# Side-chain recognition of a RelE/ParE toxin by a nanobody

A helical protein surface that mixes charged, amide and hydrophobic side chains poses a difficult chemical problem: a binder must cover the nonpolar patches without stranding the polar groups beside them. The target here, a type II toxin-antitoxin system RelE/ParE family toxin from Nitrobacteraceae, presented such a surface to a 122-residue nanobody. All structures and binding outcomes came from computation, and none was measured.

Target sequence: MQLRYSRYVRSDLDTIWDTIAPHGVFTADAWLDKIEARFAQLLQFPYSAPIHSEIAANARALVVERWLVIYSVTSDSVDIIRVVDGARDLSRLDLPTD

Starting nanobody: QVQLQESGGGLVQPGGSLTLSCAASGYTSNTYLMGWFRQAPGKENEGVAAIIISDGYTTYADSVKGRFTISRDNAKDTVYLRMNSLKPEDTAIYYCASYTVSVRLGIAYKYWGQGTQVTVSS

The two are predicted to dock like this:
């Protein structure tokens, strides 16, 4: 089982960092560390978060405080799709094609 | 490089208890998880329990919830798996694992211990 990241994930993490950093660079780094540690959690427990079919077929979402890690599971990978603010309108979220 | 050493396995009767230890040494980052997998004869590896070292967040397989407890001692770089109410189906080789993941740094490392046998038999 391996982690894969959509083309949006790096930019999502950068956006989160930019949102927090005005309140403290140390705090921003700590939150990114927490979110990334949750990717390792999903690698060990791929099905631990509930299905959210309203986002996409087979999409799952893990809540990390006020952020949402949107992902899917294949036979050999955990695919991290997006990392977004949980208050965001998920119906307007850009998703990777295939 | 991270090195992991498991201990505490053995033979126990059904309903009994064991505590496994996993001592970590070597260079690690702040963004890592330590956890336990198990492999029974003829079965695939199964994730059992995990703890995120930085904040203590724990995750368990449904099959062990309420019976197993993972904990950490950061001063000793050690995690523990306390296993209560053991059943014959808990018989397996238990492996400690450590994960370091950072998209920002472009790293993903996984380290495994050698495994320790747990046998639950009357």
């Amino acid at each position: 089982m391996q982690l894969r990241y959509s083309r949006y994930v790096r930019s999502d993490l950068d956006t989160i960092w930019d949102t927090i950093a005005p309140h403290g660079v140390f705090t921003a780094d700590a939150w990114l560390d927490k979110i990334e540690a949750r990717f390792a959690q999903l690698l060990q427990f791929p099905y631990s978060a509930p299905i959210h079919s309203e986002i996409a077929a087979n999409a799952r979402a893990l809540v990390v405080e006020r952020w949402l890690v949107i992902y899917s599971v294949t036979s050999d990978s955990v695919d991290i799709i997006r990392v977004v603010d949980g208050a965001r309108d998920l119906s307007r979220l850009d998703l990777p094609t295939d | 490089q991270v090195q992991l050493q498991e201990s505490g396995g053995g033979l126990v009767q059904p309903g009994g208890s064991l505590t496994l230890s996993c001592a970590a040494s070597g260079y690690t980052s702040n963004t890592y998880l330590m956890g336990w997998f198990r492999q029974a004869p003829g079965k695939e590896n199964e994730g059992v329990a995990a703890i995120i070292i930085s904040d203590g967040y724990t995750t368990y397989a449904d099959s062990v919830k309420g019976r197993f407890t993972i904990s950490r001692d950061n001063a000793k770089d050690t995690v523990y798996l306390r296993m209560n109410s053991l059943k014959p189906e808990d018989t397996a080789i238990y492996y400690c694992a450590s994960y370091t993941v950072s998209v920002r740094l472009g790293i993903a490392y996984k380290y495994w211990g050698q495994g320790t046998q747990v046998t639950v038999s009357s």

Residues were numbered sequentially along each chain, without an antibody numbering scheme. All mutations were in the nanobody, and each variant was made from and compared with the running best, initially the starting design.

In the starting model, the nanobody's CDR1, CDR2 and framework lay along the target helix running from Asp29 to Gln44. CDR3 met the same helix and also reached target Leu3, Tyr5 and Leu13.

## The central helix and its flanking loops

The variant p.Gly35Leu/p.Thr59Ile was predicted to be strongly deleterious. Gly35 of CDR1 had only grazed target Gln44, while Thr59 of CDR2 had rested on target Gln41 and Phe45. No reliable complex emerged, so crowding by the leucine and loss of the threonine hydroxyl both remained possible causes.

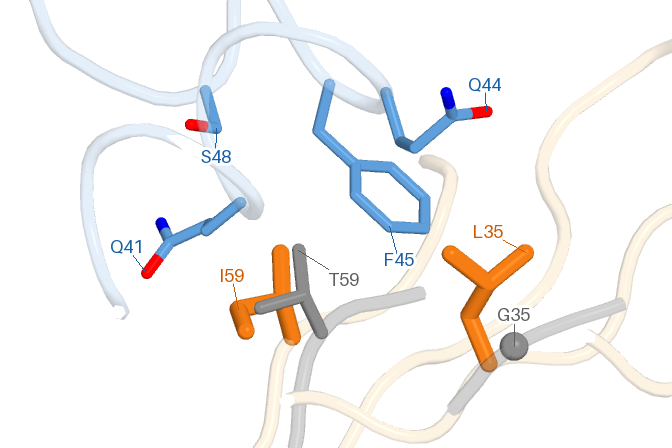
Mutations p.Gly35Leu/p.Thr59Ile near target Gln41, Gln44 and Phe45, with old side chains gray, new ones orange and target residues blue. Here and below, any dashes link polar atoms that lie close in one sampled model; the text follows the consensus of the predictions, so the two can differ.

Predicted affinity fell sharply with p.Leu33Thr/p.Val101Ser/p.Ser102Thr/p.Lys110Thr. Leu33 had covered target Ala40 and Gln41, and Val101 of CDR3 had lain against target Leu3, Phe39 and Ala40. Ser102 had hydrogen-bonded to target Glu36, and Lys110 had brushed target Met1. The variant found no dependable pose, plausibly because small polar groups replaced hydrophobic cover on both sides of Ala40.

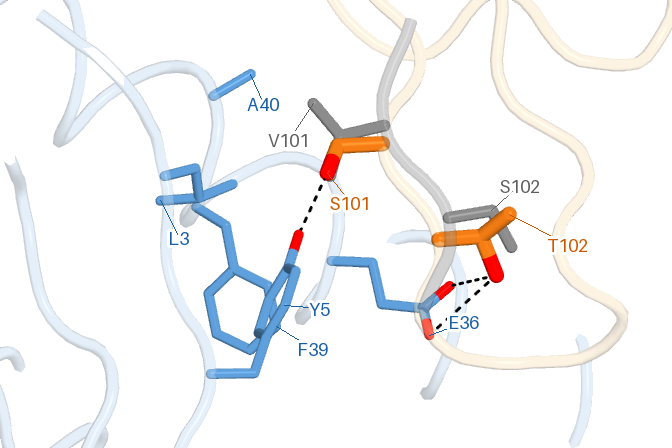
Mutations p.Val101Ser/p.Ser102Thr with target Leu3, Glu36, Phe39 and Ala40.

The calculation favored p.Tyr32Asn/p.Ala108Val, which became the running best. Neither original residue had a steady contact, whereas Asn32 of CDR1 now met target Ala37 and Val108 of CDR3 met target Leu3. This added packing may have outweighed the loss of a backbone hydrogen bond between nanobody Arg104 and target Glu36.

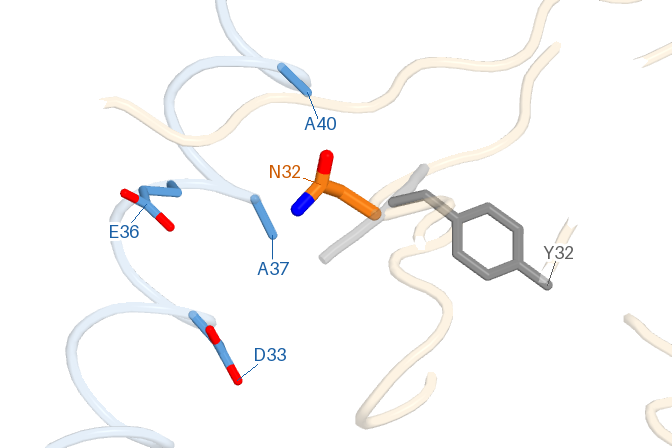
Mutation p.Tyr32Asn with target Asp33, Glu36, Ala37 and Ala40.

With p.Leu33Val/p.Asp55Asn, the nanobody was much less likely to bind, by the model, and could not be placed with confidence. Asp55 of CDR2 had only skimmed target Lys34, although neutralizing it could have removed some attraction. Valine, short and branched at the β-carbon like threonine, may have lacked leucine's reach toward target Ala40 and Gln41.

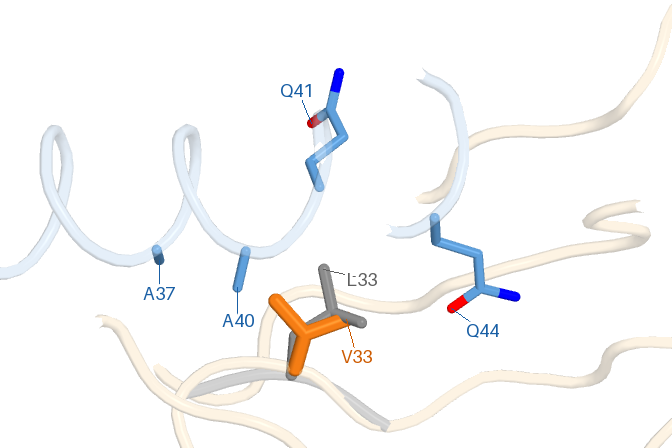
Mutation p.Leu33Val, overlaid on the earlier design's pose, near target Ala40 and Gln41.

## CDR2 and the basic side of the helix

The combination p.Ala50Leu/p.Ile52Asp/p.Asp55Ala/p.Ser102Arg was computed to be highly unfavorable. Ile52 had packed against target Ala37. Ala50 had made only glancing contact with target Gln44 and Phe45, as had Asp55 with target Lys34 and Ser102 with target Glu36. No credible pose remained. A carboxylate would be a poor partner for the Ala37 methyl group, but any of the mutations could have contributed.

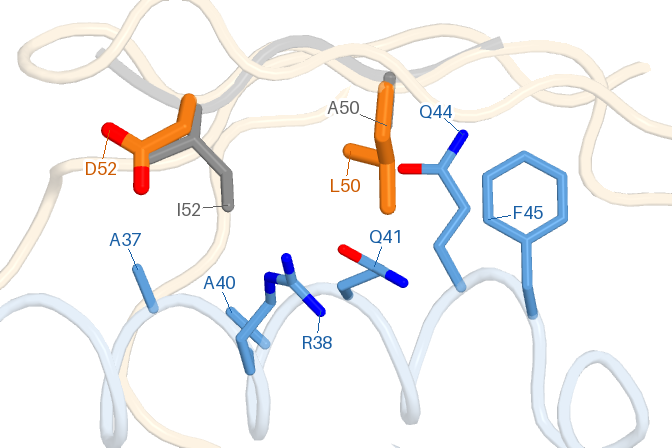
Mutations p.Ala50Leu/p.Ile52Asp, overlaid on the earlier design's pose, near target Ala37, Gln44 and Phe45.

Predicted affinity decreased with p.Asp55Glu/p.Tyr57Trp. Trp57 lay on target Arg38 as tyrosine had, and the longer Glu55 reached target Lys34 but also approached the like charge of target Glu65. Nanobody Arg104 gained salt bridges to target Asp29 and Asp33 and its backbone bond to Glu36. Repulsion, together with packing lost by Thr59 on target Gln41 and Val101 on target Leu3, apparently cost more than these bonds returned.

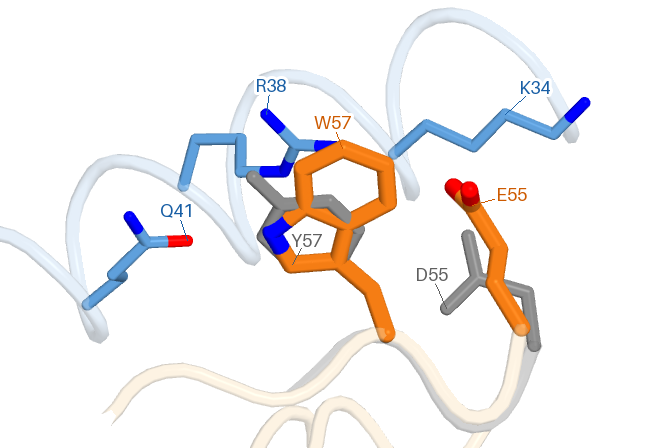
Mutations p.Asp55Glu/p.Tyr57Trp with target Lys34, Arg38 and Gln41.

The calculation strongly disfavored p.Gly35Ala/p.Tyr57Arg and gave it no trustworthy pose. An arginine replaced the ring that had rested on target Arg38, presumably setting positive charges against each other. The methyl group added beside target Gln44 could also have mattered.

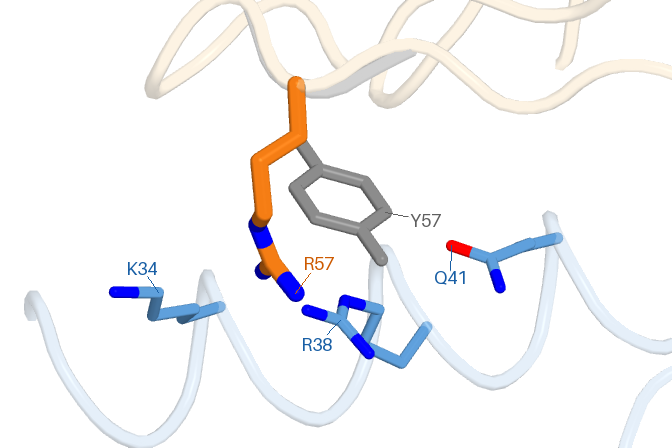
Mutation p.Tyr57Arg, overlaid on the earlier design's pose, near target Lys34, Arg38 and Gln41.

## The rim around target Ala37 and Leu3

For p.Asn32Glu/p.Tyr57Ser, a large loss of affinity was predicted, and the binding mode became uncertain. Serine was probably too small to cover target Arg38. Glutamate, replacing the amide on target Ala37, would have brought negative charge toward target Asp33 and Glu36.

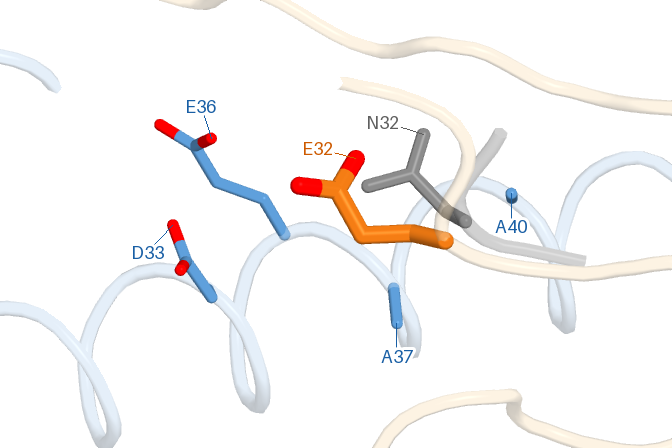
Mutation p.Asn32Glu with target Asp33, Glu36 and Ala37.

The variant p.Asn32Lys/p.Leu105Gly was computed to be very unfavorable and yielded no reliable complex. Repulsion by the target's acids could not explain a lysine failing, so the spot beside target Ala37 may have suited a compact neutral residue. Alternatively, although Leu105 had no lasting target contact, glycine there may have loosened CDR3.

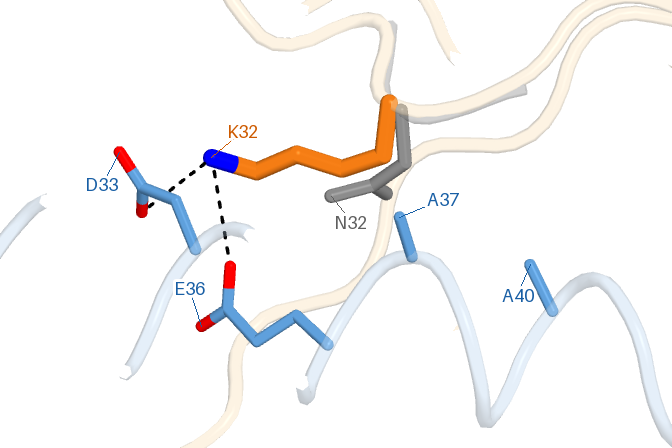
Mutation p.Asn32Lys with target Asp33, Glu36 and Ala37.

The pair p.Val108Ala/p.Tyr109Ser was predicted to be neutral and was not retained. Ala108 still touched target Leu3, and neither residue at 109 engaged the target steadily. Size seemed to matter little here, which hinted, without proving it, that Asn32 had supplied much of the earlier gain.

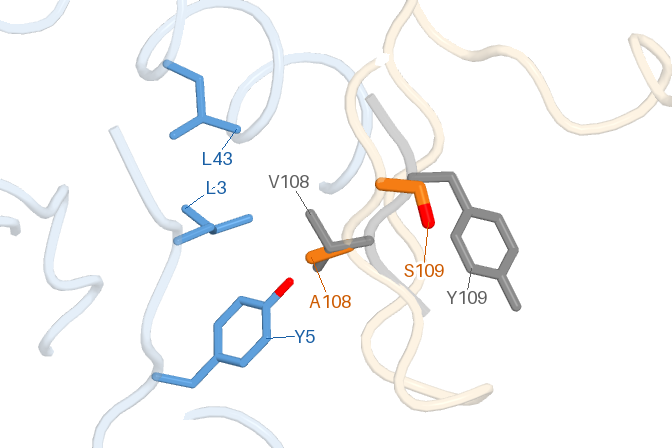
Mutations p.Val108Ala/p.Tyr109Ser with target Leu3, Tyr5 and Leu43.

## CDR3 and its neighbors along the helix

Binding became far less likely, by the model, with p.Tyr99His/p.Arg104Met. In the running best, Tyr99 of CDR3 had covered target Ala40 and Leu43, while Arg104 had formed a salt bridge with target Asp14 and packed on target Leu32. No pose was well supported. Histidine offered less hydrophobic surface, and methionine could preserve packing but not charge pairing.

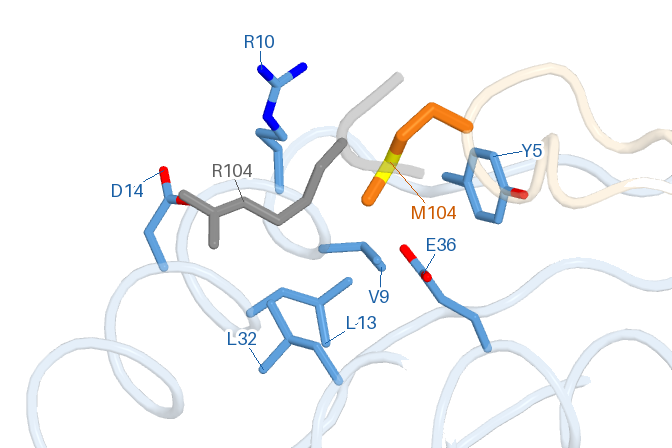
Mutation p.Arg104Met, overlaid on the earlier design's pose, near target Asp14, Leu32 and Glu36.

The mutations p.Gly35Gln/p.Ile52Leu/p.Tyr57Phe/p.Tyr99Asn were predicted to be severely deleterious, leaving no dependable model of the complex. The changes facing target Ala37 and Arg38 were conservative. Suspicion therefore fell more on the glutamine introduced near target Gln44 and on the removal of the ring from target Ala40 and Leu43.

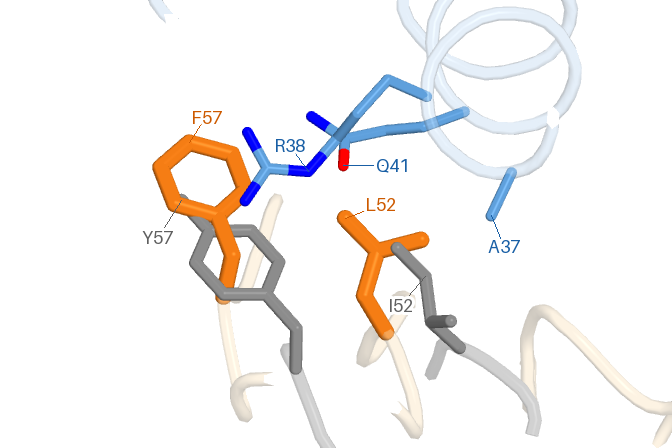
Mutations p.Ile52Leu/p.Tyr57Phe with target Ala37, Arg38 and Gln41.

Predicted affinity dropped steeply with p.Ala50Leu/p.Asp55Tyr/p.Ser102Gly/p.Arg104Gly, for which no convincing pose was found. The original residues at 50, 55 and 102 had made only marginal contacts, but Arg104 had engaged target Asp14 and Leu32. Removing that side chain while adding flexible glycines to CDR3 was a plausible cause.

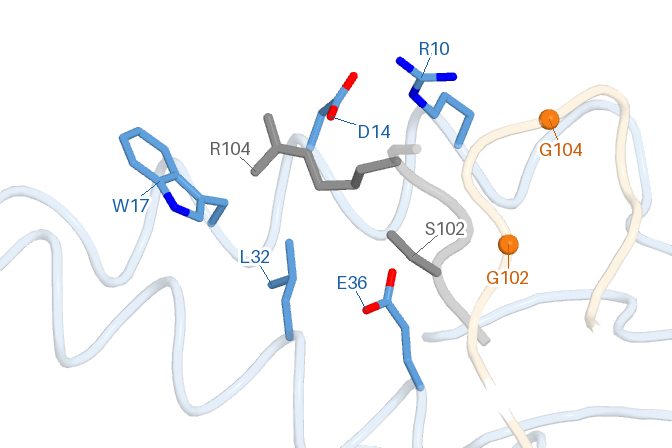
Mutations p.Ser102Gly/p.Arg104Gly, overlaid on the earlier design's pose, near target Asp14, Leu32 and Glu36.

The calculation was indifferent to p.Val101Leu/p.Lys110Tyr, and the running best stood. Leu101 extended valine's contacts with target Leu3 and Ala40 to Glu36 and Phe39. Tyr110 exchanged lysine's hydrogen bond to the target Met1 backbone for one to the Leu3 backbone, and packed on target Gln2 and Leu43. Nanobody Ala50 and Tyr99 gained contacts with target Gln44, while Val108 left target Leu3. A broader interface thus brought no predicted advantage.

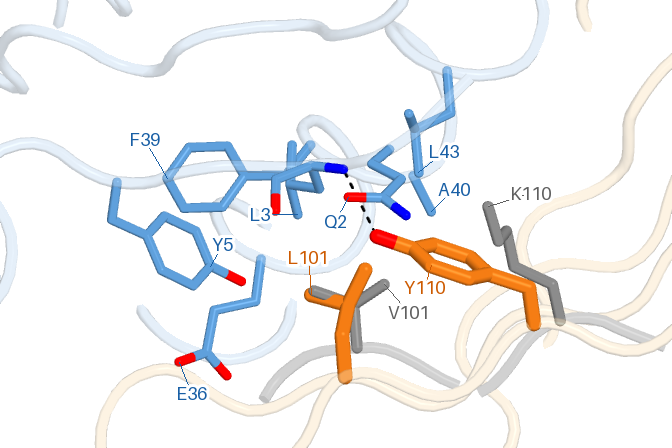
Mutations p.Val101Leu/p.Lys110Tyr with target Gln2, Leu3, Phe39, Ala40 and Leu43.

Predicted affinity increased with p.Leu33Met/p.Lys110Arg, which became the running best. Met33 kept leucine's contacts with target Ala40 and Gln41 and also reached Gln44, probably because it is longer and unbranched. Arg110 preserved the bond to the target Met1 backbone. Nanobody Tyr99 gained a hydrogen bond to target Gln44 and Arg104 bridged to target Asp29 and Asp33, although Thr59 lost a hydrogen bond to target Gln41.

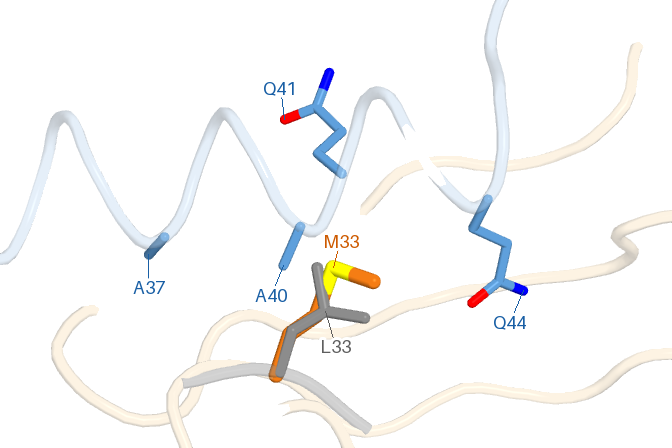
Mutation p.Leu33Met with target Ala40, Gln41 and Gln44.

The CDR3 variant p.Thr100Ile/p.Ser102Leu/p.Leu105Tyr/p.Tyr109Leu was predicted to be beneficial and was carried forward. Leu102, like serine, only grazed target Glu36, and the other mutated positions had no steady target contact before or after. Arg104 gained packing on target Glu36 but lost its bridge to Asp29, and Val101 left target Leu3. These contacts did not explain the gain, which may have reflected a better-supported loop.

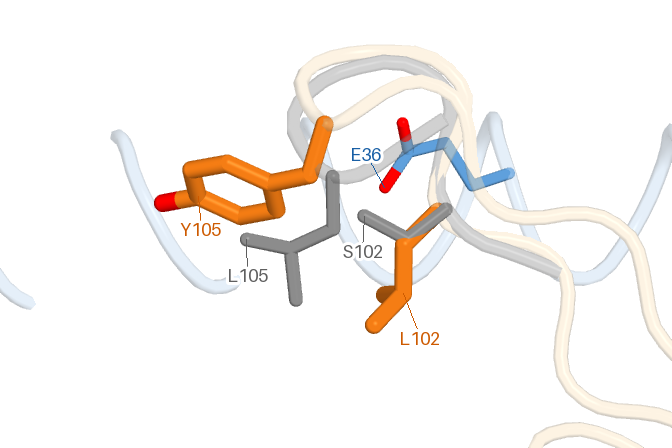
Mutations p.Ser102Leu/p.Leu105Tyr with target Glu36.

## The surroundings of target Gln44

The pair p.Gly35Leu/p.Ile52Val was computed to be strongly unfavorable. Val52 stayed on target Ala37, and Leu35 pressed on target Gln44, which glycine had hardly touched. Gln44, however, lost its packing with nanobody Met33 and Phe37 and its hydrogen bond to the Trp36 backbone. New contacts from Ala50 to target Phe45 and Asp55 to target Arg38 did not compensate. Leucine appeared to have taken space that Gln44 needed.

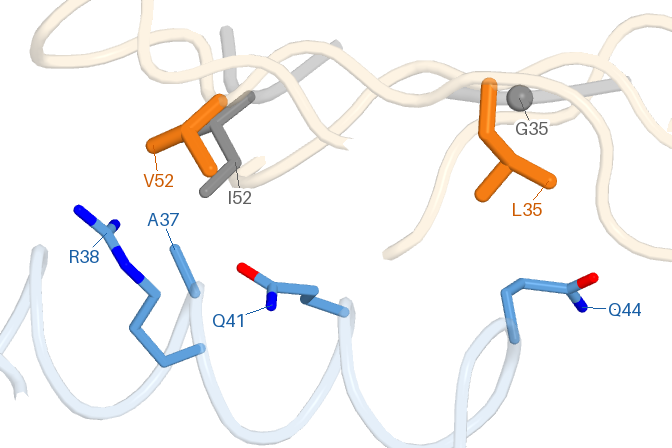
Mutations p.Gly35Leu/p.Ile52Val with target Ala37, Arg38, Gln41 and Gln44.

By the model, p.Tyr99Gly/p.Tyr105Ile was far less likely to bind and had no well-defined pose. Tyr105 had made no stable target contact, whereas Tyr99 had packed on target Ala40, Leu43 and Gln44 and hydrogen-bonded to Gln44. Losing Tyr99 was the more direct explanation.

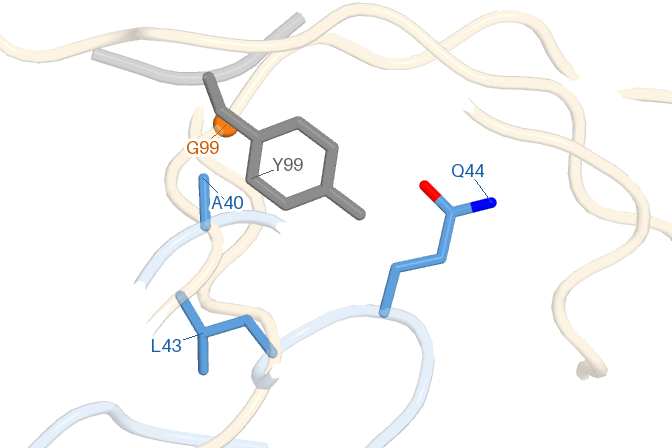
Mutation p.Tyr99Gly, overlaid on the earlier design's pose, near target Ala40, Leu43 and Gln44.

The calculation heavily disfavored p.Asp55Gln/p.Tyr99Ser/p.Val101Leu/p.Val103Ile and could not place it reliably. Leu101, facing target Phe39 and Ala40, had been tolerated earlier, and Asp55 had only brushed target Lys34. Serine probably could not replace the Tyr99 ring, although isoleucine might also have crowded the site of Val103 among target Tyr5, Leu13 and Phe39.

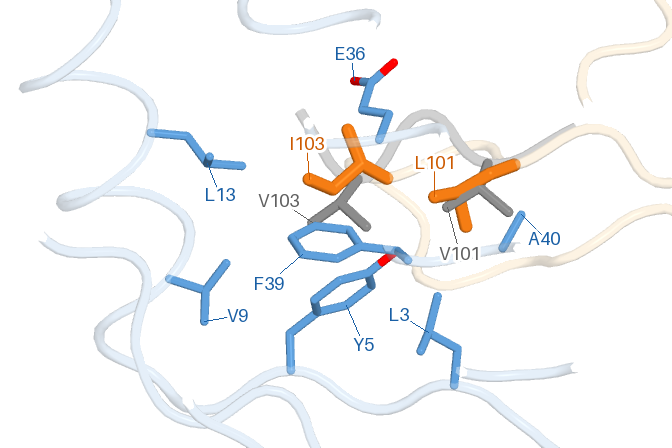
Mutations p.Val101Leu/p.Val103Ile with target Tyr5, Leu13, Phe39 and Ala40.

## What the target asked of a binder

The overall best design carried p.Tyr32Asn/p.Leu33Met/p.Thr100Ile/p.Ser102Leu/p.Leu105Tyr/p.Ala108Val/p.Tyr109Leu/p.Lys110Arg. It was predicted to bind far better than the starting nanobody, with a confidently modelled interface.

Final sequence: QVQLQESGGGLVQPGGSLTLSCAASGYTSNTNMMGWFRQAPGKENEGVAAIIISDGYTTYADSVKGRFTISRDNAKDTVYLRMNSLKPEDTAIYYCASYIVLVRYGIVLRYWGQGTQVTVSS

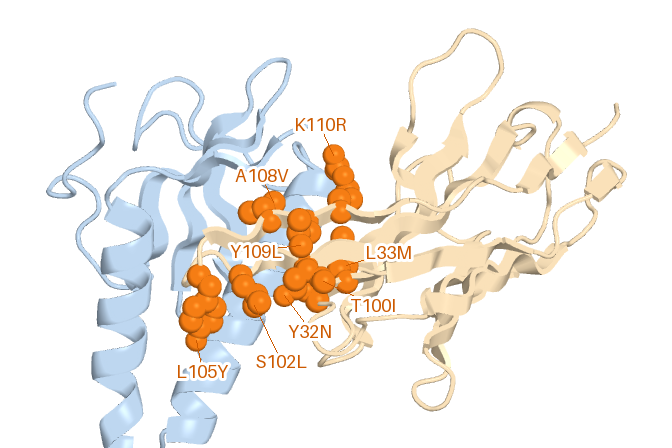
The final complex, with the target pale blue, the nanobody pale orange and side chains differing from the start shown as orange spheres.

Because mutations always came in groups, individual preferences remained inferences. Around target Ala40, Leu43 and Gln44, the predictions favored tyrosine at nanobody position 99 and a long hydrophobic residue at 33. They also favored glycine at 35, apparently leaving Gln44 room to pack on nanobody Phe37 and bond to the backbones of Trp36 and Ala49.

In CDR3, the favored design placed aliphatic residues at 101 and 103 against target Phe39, with Val103 also meeting Tyr5 and Leu13. Arg104 combined packing on target Leu13 and Leu32 with salt bridges to Asp33 and Glu36. At the edges, it had a compact neutral Asn32 and a hydrophobic Ile52 on target Ala37, Tyr57 on target Arg38, Thr59 on target Phe45, Val108 on target Leu3 and Arg110 at the target Met1 backbone.

The predictions argued against any added bulk at 35, short β-branched residues at 33, charge at 32, and replacement of Tyr57, Tyr99 or Arg104. Every variant that altered Ile52 or Asp55 also fared worse. The calculations favored keeping these features and varying the more permissive CDR3 positions around them, such as 108 to 110.